# Antibody mutations at the surface of SUMO3

The target is small ubiquitin-related modifier 3 (SUMO3), a protein that cells attach to other proteins to regulate them. The site for this antibody Fv spans a strand, a neighboring helix and the C-terminal tail.

Target sequence: MSEEKPKEGVKTENDHINLKVAGQDGSVVQFKIKRHTPLSKLMKAYCERQGLSMRQIRFRFDGQPINETDTPAQLEMEDEDTIDVFQQQTGGVPESSLAGHSF

Starting Fv: VH: QVQLVQSGAEVKKPGASVKVSCKGSGYNIEDYIMHWVRQAPGQRLEWIGEIFAKYNTLKYNQKFKGRVTLTVDISASTAYMELSSLRSEDTAVYYCAREDLKKNDQIWGQGTLVTVSS VL: DVVMTQSPLSLPVTPGEPASISCRSSQSLLNSNGNTKLNWYLQKPGQSPQLLIYGVSNRVSGVPDRFSGSGSGTDFTLKISRVEAEDVGVYYCMQSTHSPPTFGQGTKVEIK

All structures and effects on binding here are computed, so they are presumably reasonable guesses rather than measurements. Each step is compared with the parent, the best design so far. Antibody residues are marked heavy or light and numbered sequentially along each chain; unmarked residues belong to the target.

## Heavy E50Y

What happens when tyrosine replaces heavy Glu50, which forms a salt bridge with target Arg49?

Predicted affinity falls, and the complex cannot be modelled with confidence. A neutral ring cannot supply the charge pairing, which probably explains the loss.

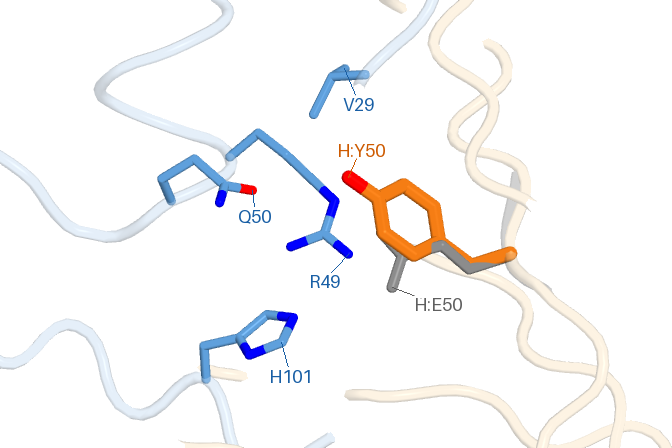
Heavy E50Y, overlaid on the parent's pose near target Val29, Arg49, Gln50 and His101, with the old side chain gray, the new one orange and target residues blue. Dashes in these pictures mark polar contacts in a single prediction; the text goes by what most predictions agree on, which may be fewer bonds.

## Heavy T57N

Heavy Thr57 rests against target Val29 and Phe31. How does asparagine fare there?

The variant is a poorer predicted binder, with no reliable placement. A longer, more polar side chain may suit this hydrophobic patch badly.

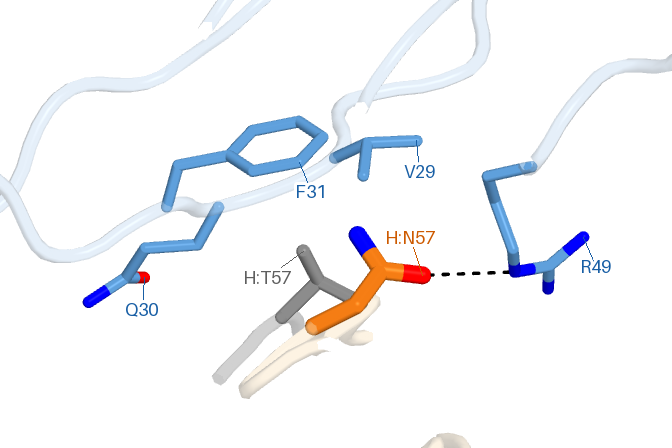
Heavy T57N beside target Val29, Gln30, Phe31 and Arg49.

## Heavy H35M

Heavy His35 lies against Phe103, the target's last residue. What does methionine do in its place?

Predicted affinity is far lower, and the binding geometry is uncertain. A flexible chain may be unable to support the phenylalanine as the flat histidine ring does.

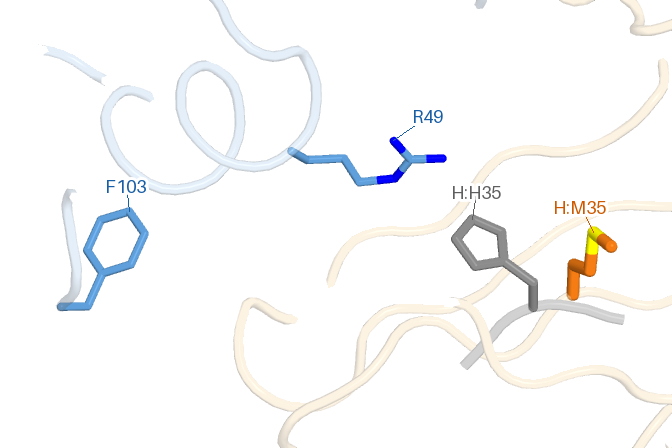
Heavy H35M with target Arg49 and Phe103.

## Light T97H

What if light Thr97, which only grazes target Asp25, becomes histidine?

The mutation is computed to be unfavorable. No dependable structure emerges, and the faint original contact does not explain the loss.

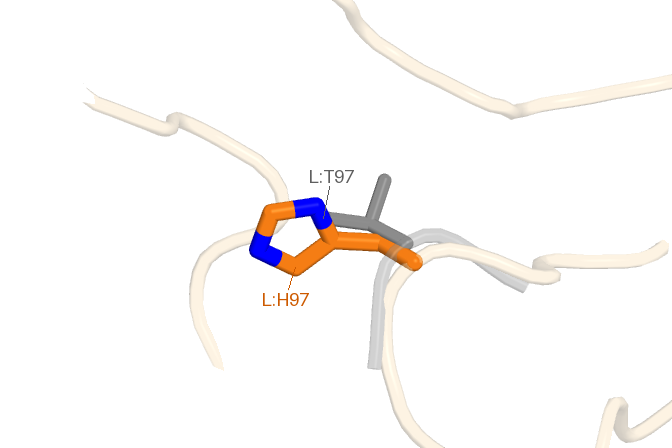
Light T97H, with no target residue near enough to draw.

## Heavy Q106N + light N35S

Heavy Gln106 hydrogen-bonds to target Ser102 and touches Phe103, while light Asn35 meets target Leu98. What follows from shortening both?

Predicted binding is reduced, and the pose is unresolved. The shorter side chains may fail to reach the tail, though neither mutation can be blamed individually.

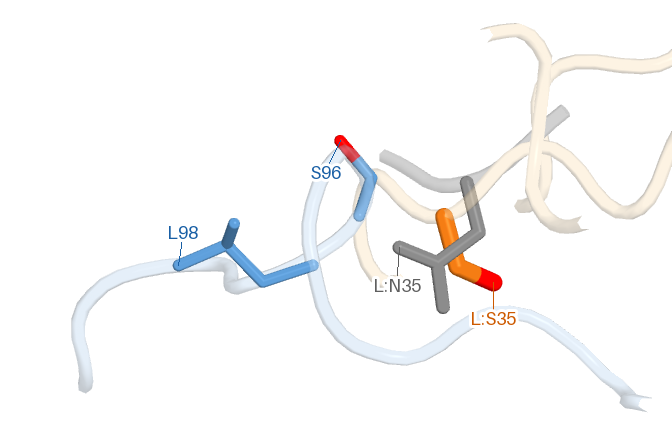
Light N35S near target Ser96 and Leu98.

## Light S99N

Light Ser99 shares a backbone hydrogen bond with target Asp25 and nestles against Gly26 and Ser27. How does asparagine compare?

Predicted affinity is lower. The new contacts cannot be assigned reliably, but a larger side chain could crowd this close approach of two backbones.

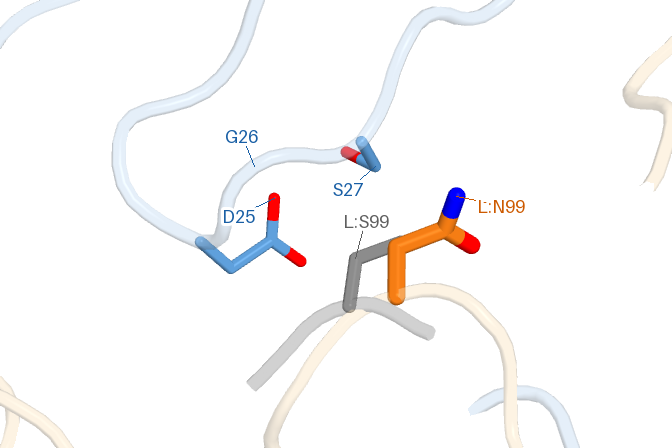
Light S99N beside target Asp25, Gly26 and Ser27.

## Heavy T57V

What does valine do in place of heavy Thr57, against target Val29 and Phe31?

Predicted affinity drops, with no trustworthy model of the complex. Valine trades threonine's hydroxyl for a methyl, so greater hydrophobicity at a similar size apparently does not help.

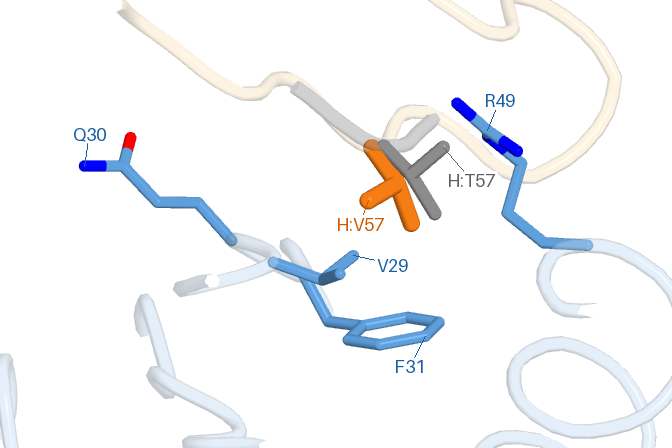
Heavy T57V, overlaid on the parent's pose near target Val29, Gln30, Phe31 and Arg49.

## Heavy T57A + heavy E99V

Heavy Thr57 touches target Val29 and Phe31, and heavy Glu99 hydrogen-bonds to Ser102 and Phe103. What if they become alanine and valine?

The pair is computed to be unfavorable, and its placement is uncertain. Valine's side chain cannot hydrogen-bond to the tail, a plausible cause, although this step cannot separate the mutations.

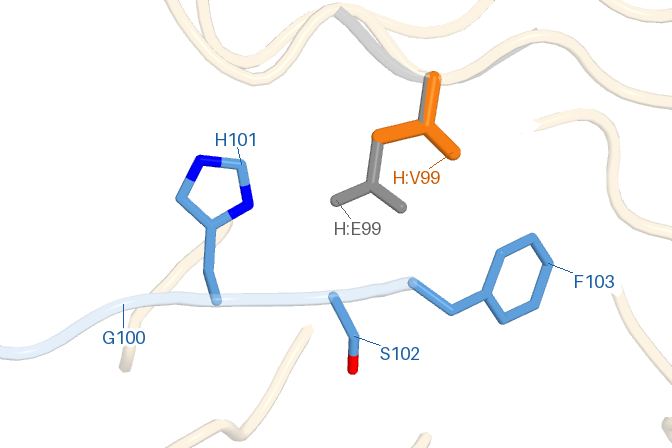
Heavy E99V with target Gly100, His101, Ser102 and Phe103.

## Heavy F52W

Heavy Phe52 leans on target Arg49. What comes of enlarging it to tryptophan?

Predicted affinity rises, and this variant replaces the starting design as the parent. Heavy Trp52 covers both Glu48 and Arg49, suggesting that the broader ring fits the helix better. Elsewhere, light Ser99 loses contact with Gly26.

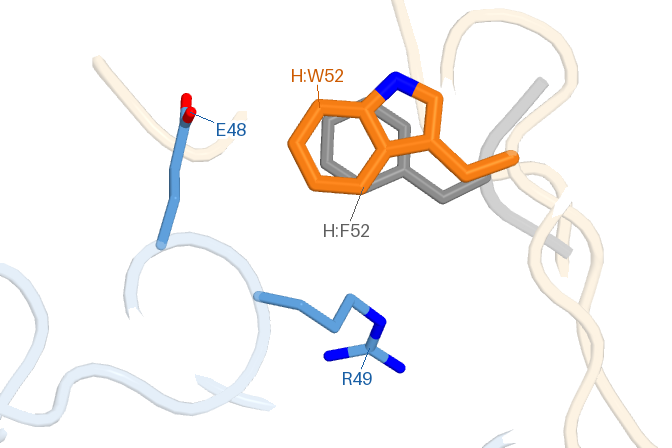
Heavy F52W beside target Glu48 and Arg49.

## Heavy N104T + light H98L

Heavy Asn104 only brushes target His101, as light His98 does Asp25. What do threonine and leucine change?

Predicted binding is improved, and both mutations are carried forward. Heavy Thr104 contacts Gly100 and hydrogen-bonds to its backbone, while light Leu98 settles against Asp25. Either closer fit could be responsible.

Other contacts shift too. Heavy Ala97 meets Phe103 as heavy Trp108 loses it, and heavy Gln106 takes over from light Ser96 in bonding to the Ser102 backbone.

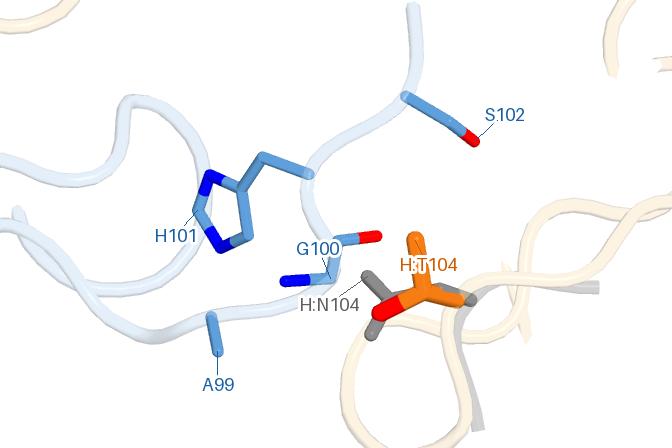
Heavy N104T with target Ala99, Gly100, His101 and Ser102.

## Heavy N56G

Heavy Asn56 lies against target Lys32, and their backbones share a hydrogen bond. What happens without its side chain?

Predicted binding is essentially unchanged, so the parent stays. Glycine makes only glancing contact with Gln30, Phe31 and Lys32, which suggests that the asparagine's contacts contribute little overall.

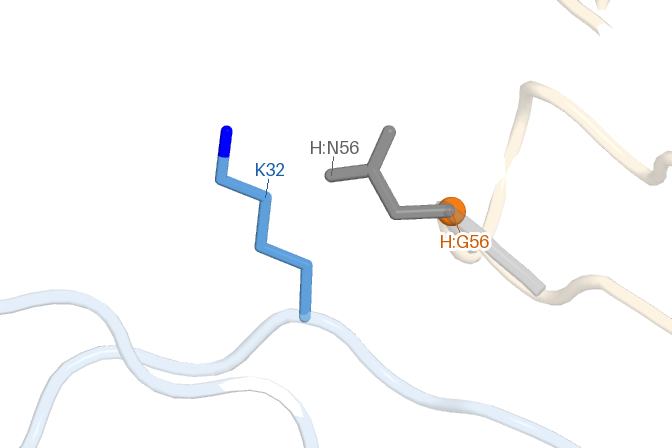
Heavy N56G beside target Lys32.

## Heavy T57A

How does alanine fare as a single mutation at heavy Thr57, the neighbor of target Val29 and Phe31?

Predicted affinity is higher, and the mutation joins the parent. Alanine touches only Phe31, while heavy Glu50 loses packing against Arg49 and heavy Tyr55 against Glu48, so added contact does not explain the gain. A smaller residue may let the backbones pair more comfortably. That would fit the asparagine and valine results, though those come from an earlier parent.

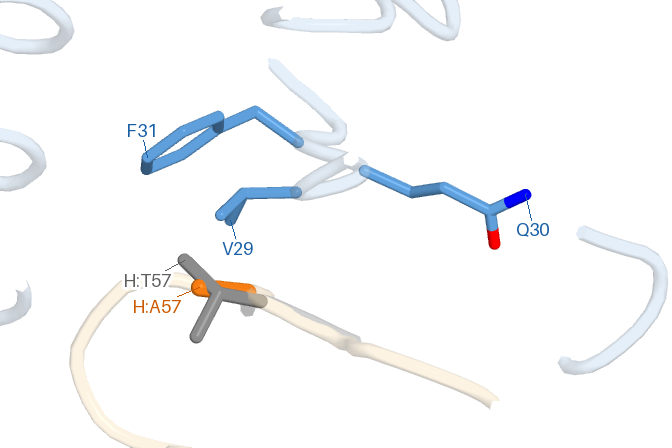
Heavy T57A with target Val29, Gln30 and Phe31.

## Light N35Y

In this parent, light Asn35 scarcely reaches target Glu95. What does tyrosine do there?

Predicted affinity stays about level, and the mutation is not kept. The ring rests on target Leu98, a contact that seems to bring little net benefit.

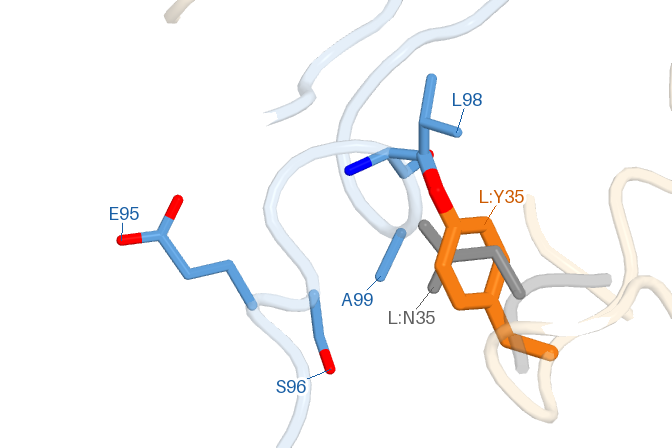
Light N35Y near target Glu95, Ser96, Leu98 and Ala99.

## Heavy I33E + heavy E99S

Heavy Ile33 presses against target Arg49, and heavy Glu99 now forms a salt bridge with that arginine while bonding to the tail's backbone. What if they become glutamate and serine?

Predicted affinity falls sharply, leaving no credible pose. The new glutamate apparently cannot make up for the original packing and polar contacts, but each mutation's share is unknown.

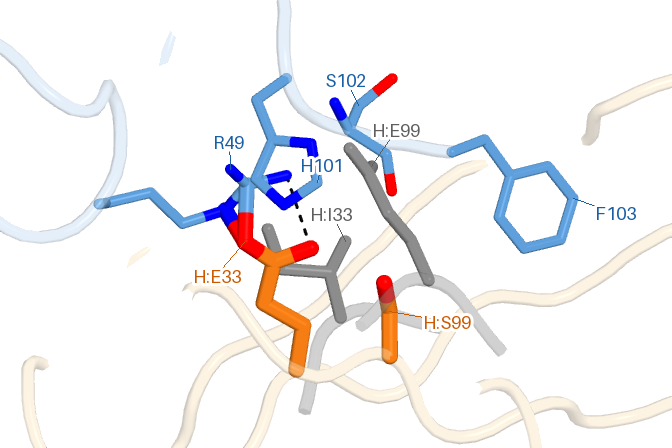
Heavy I33E + heavy E99S with target Arg49, His101, Ser102 and Phe103.

## Heavy W52Y

Heavy Trp52 spans target Glu48 and Arg49. How does tyrosine compare?

It gives a poorer predicted binder. Tyrosine hydrogen-bonds to Glu48 but gives up the packing on both residues. Together with the phenylalanine comparison, this suggests that ring area matters more here than a polar bond.

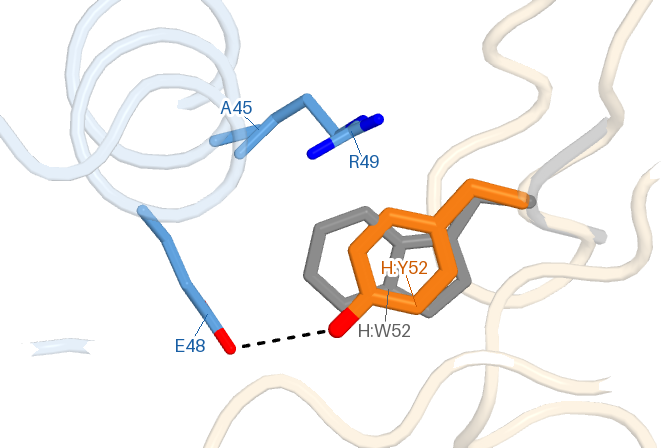
Heavy W52Y beside target Ala45, Glu48 and Arg49.

## Heavy I33S + heavy D100H

Heavy Ile33 supports target Arg49, while heavy Asp100 just skims Gly100. What results from serine and histidine?

Predicted binding is greatly reduced. The serine hardly reaches Arg49, and the histidine only grazes His101. Heavy Glu50 and heavy Leu101 gain packing against Arg49, but heavy Lys59 loses its hydrogen bond to Gln50, as does heavy Gln106 to the Ser102 backbone. Both pairs that remove heavy Ile33 fare badly, which implicates it without isolating it.

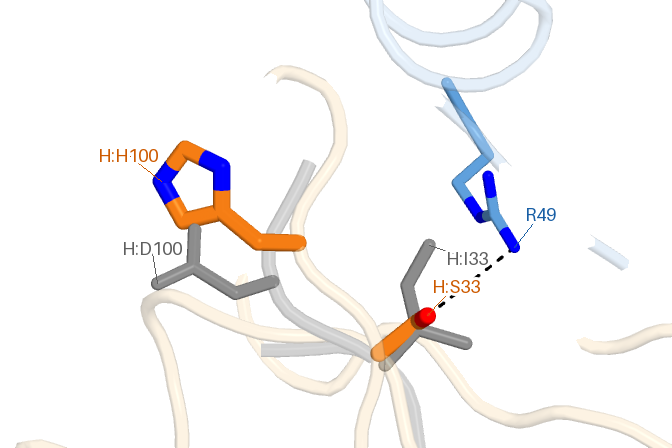
Heavy I33S + heavy D100H with target Arg49.

## Heavy L101N

Heavy Leu101 sits against target His101. What is the effect of asparagine?

Predicted affinity declines. Asparagine still touches His101, and heavy Glu99 gains a hydrogen bond to it, so the contacts do not explain the result. Shielding a polar amide from water may carry a cost.

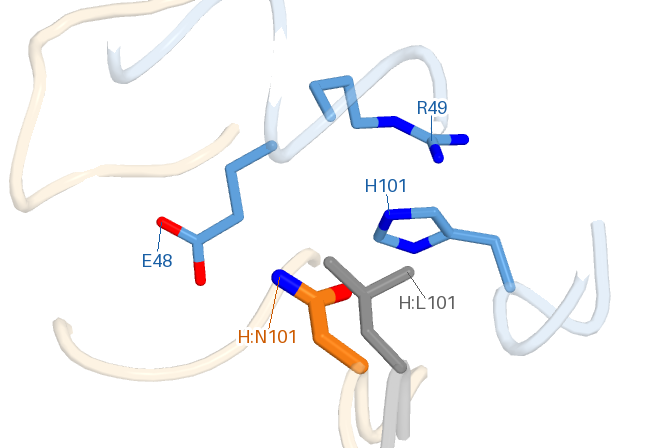
Heavy L101N near target Glu48, Arg49 and His101.

## Heavy F52W + heavy T57A + heavy N104T + light H98L

The best design of the series carries these four mutations, and its predicted affinity is far higher than that of the starting Fv.

Final Fv: VH: QVQLVQSGAEVKKPGASVKVSCKGSGYNIEDYIMHWVRQAPGQRLEWIGEIWAKYNALKYNQKFKGRVTLTVDISASTAYMELSSLRSEDTAVYYCAREDLKKTDQIWGQGTLVTVSS VL: DVVMTQSPLSLPVTPGEPASISCRSSQSLLNSNGNTKLNWYLQKPGQSPQLLIYGVSNRVSGVPDRFSGSGSGTDFTLKISRVEAEDVGVYYCMQSTLSPPTFGQGTKVEIK

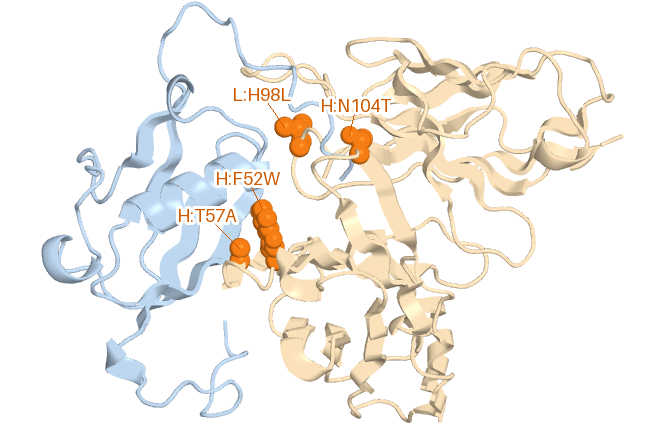
The whole final complex, with the target pale blue, the binder pale orange and side chains that differ from the start as orange spheres.

## What does this target want from a binder?

At the tail, the predictions favor a largely hydrophobic pocket for Phe103, lined by heavy His35, heavy Val37, heavy Trp47, heavy Trp108 and light Met94. Polar side chains at heavy Glu99, heavy Thr104 and heavy Gln106 hold the tail's backbone, and nonpolar heavy Leu101 meets His101.

At the helix, they favor surrounding Arg49 with acidic partners, heavy Glu50 and heavy Glu99, and with nonpolar surface from heavy Ile33 and the broad ring of heavy Trp52. Along the strand and its adjoining loop, where backbones pair, they favor small residues such as heavy Ala57 and light Ser99.

The predictions argue against enlarging those small residues, removing the partners of Arg49, replacing the ring of heavy His35 with a flexible chain, or making heavy Leu101 polar. An added hydrogen bond or contact does not by itself ensure higher predicted affinity.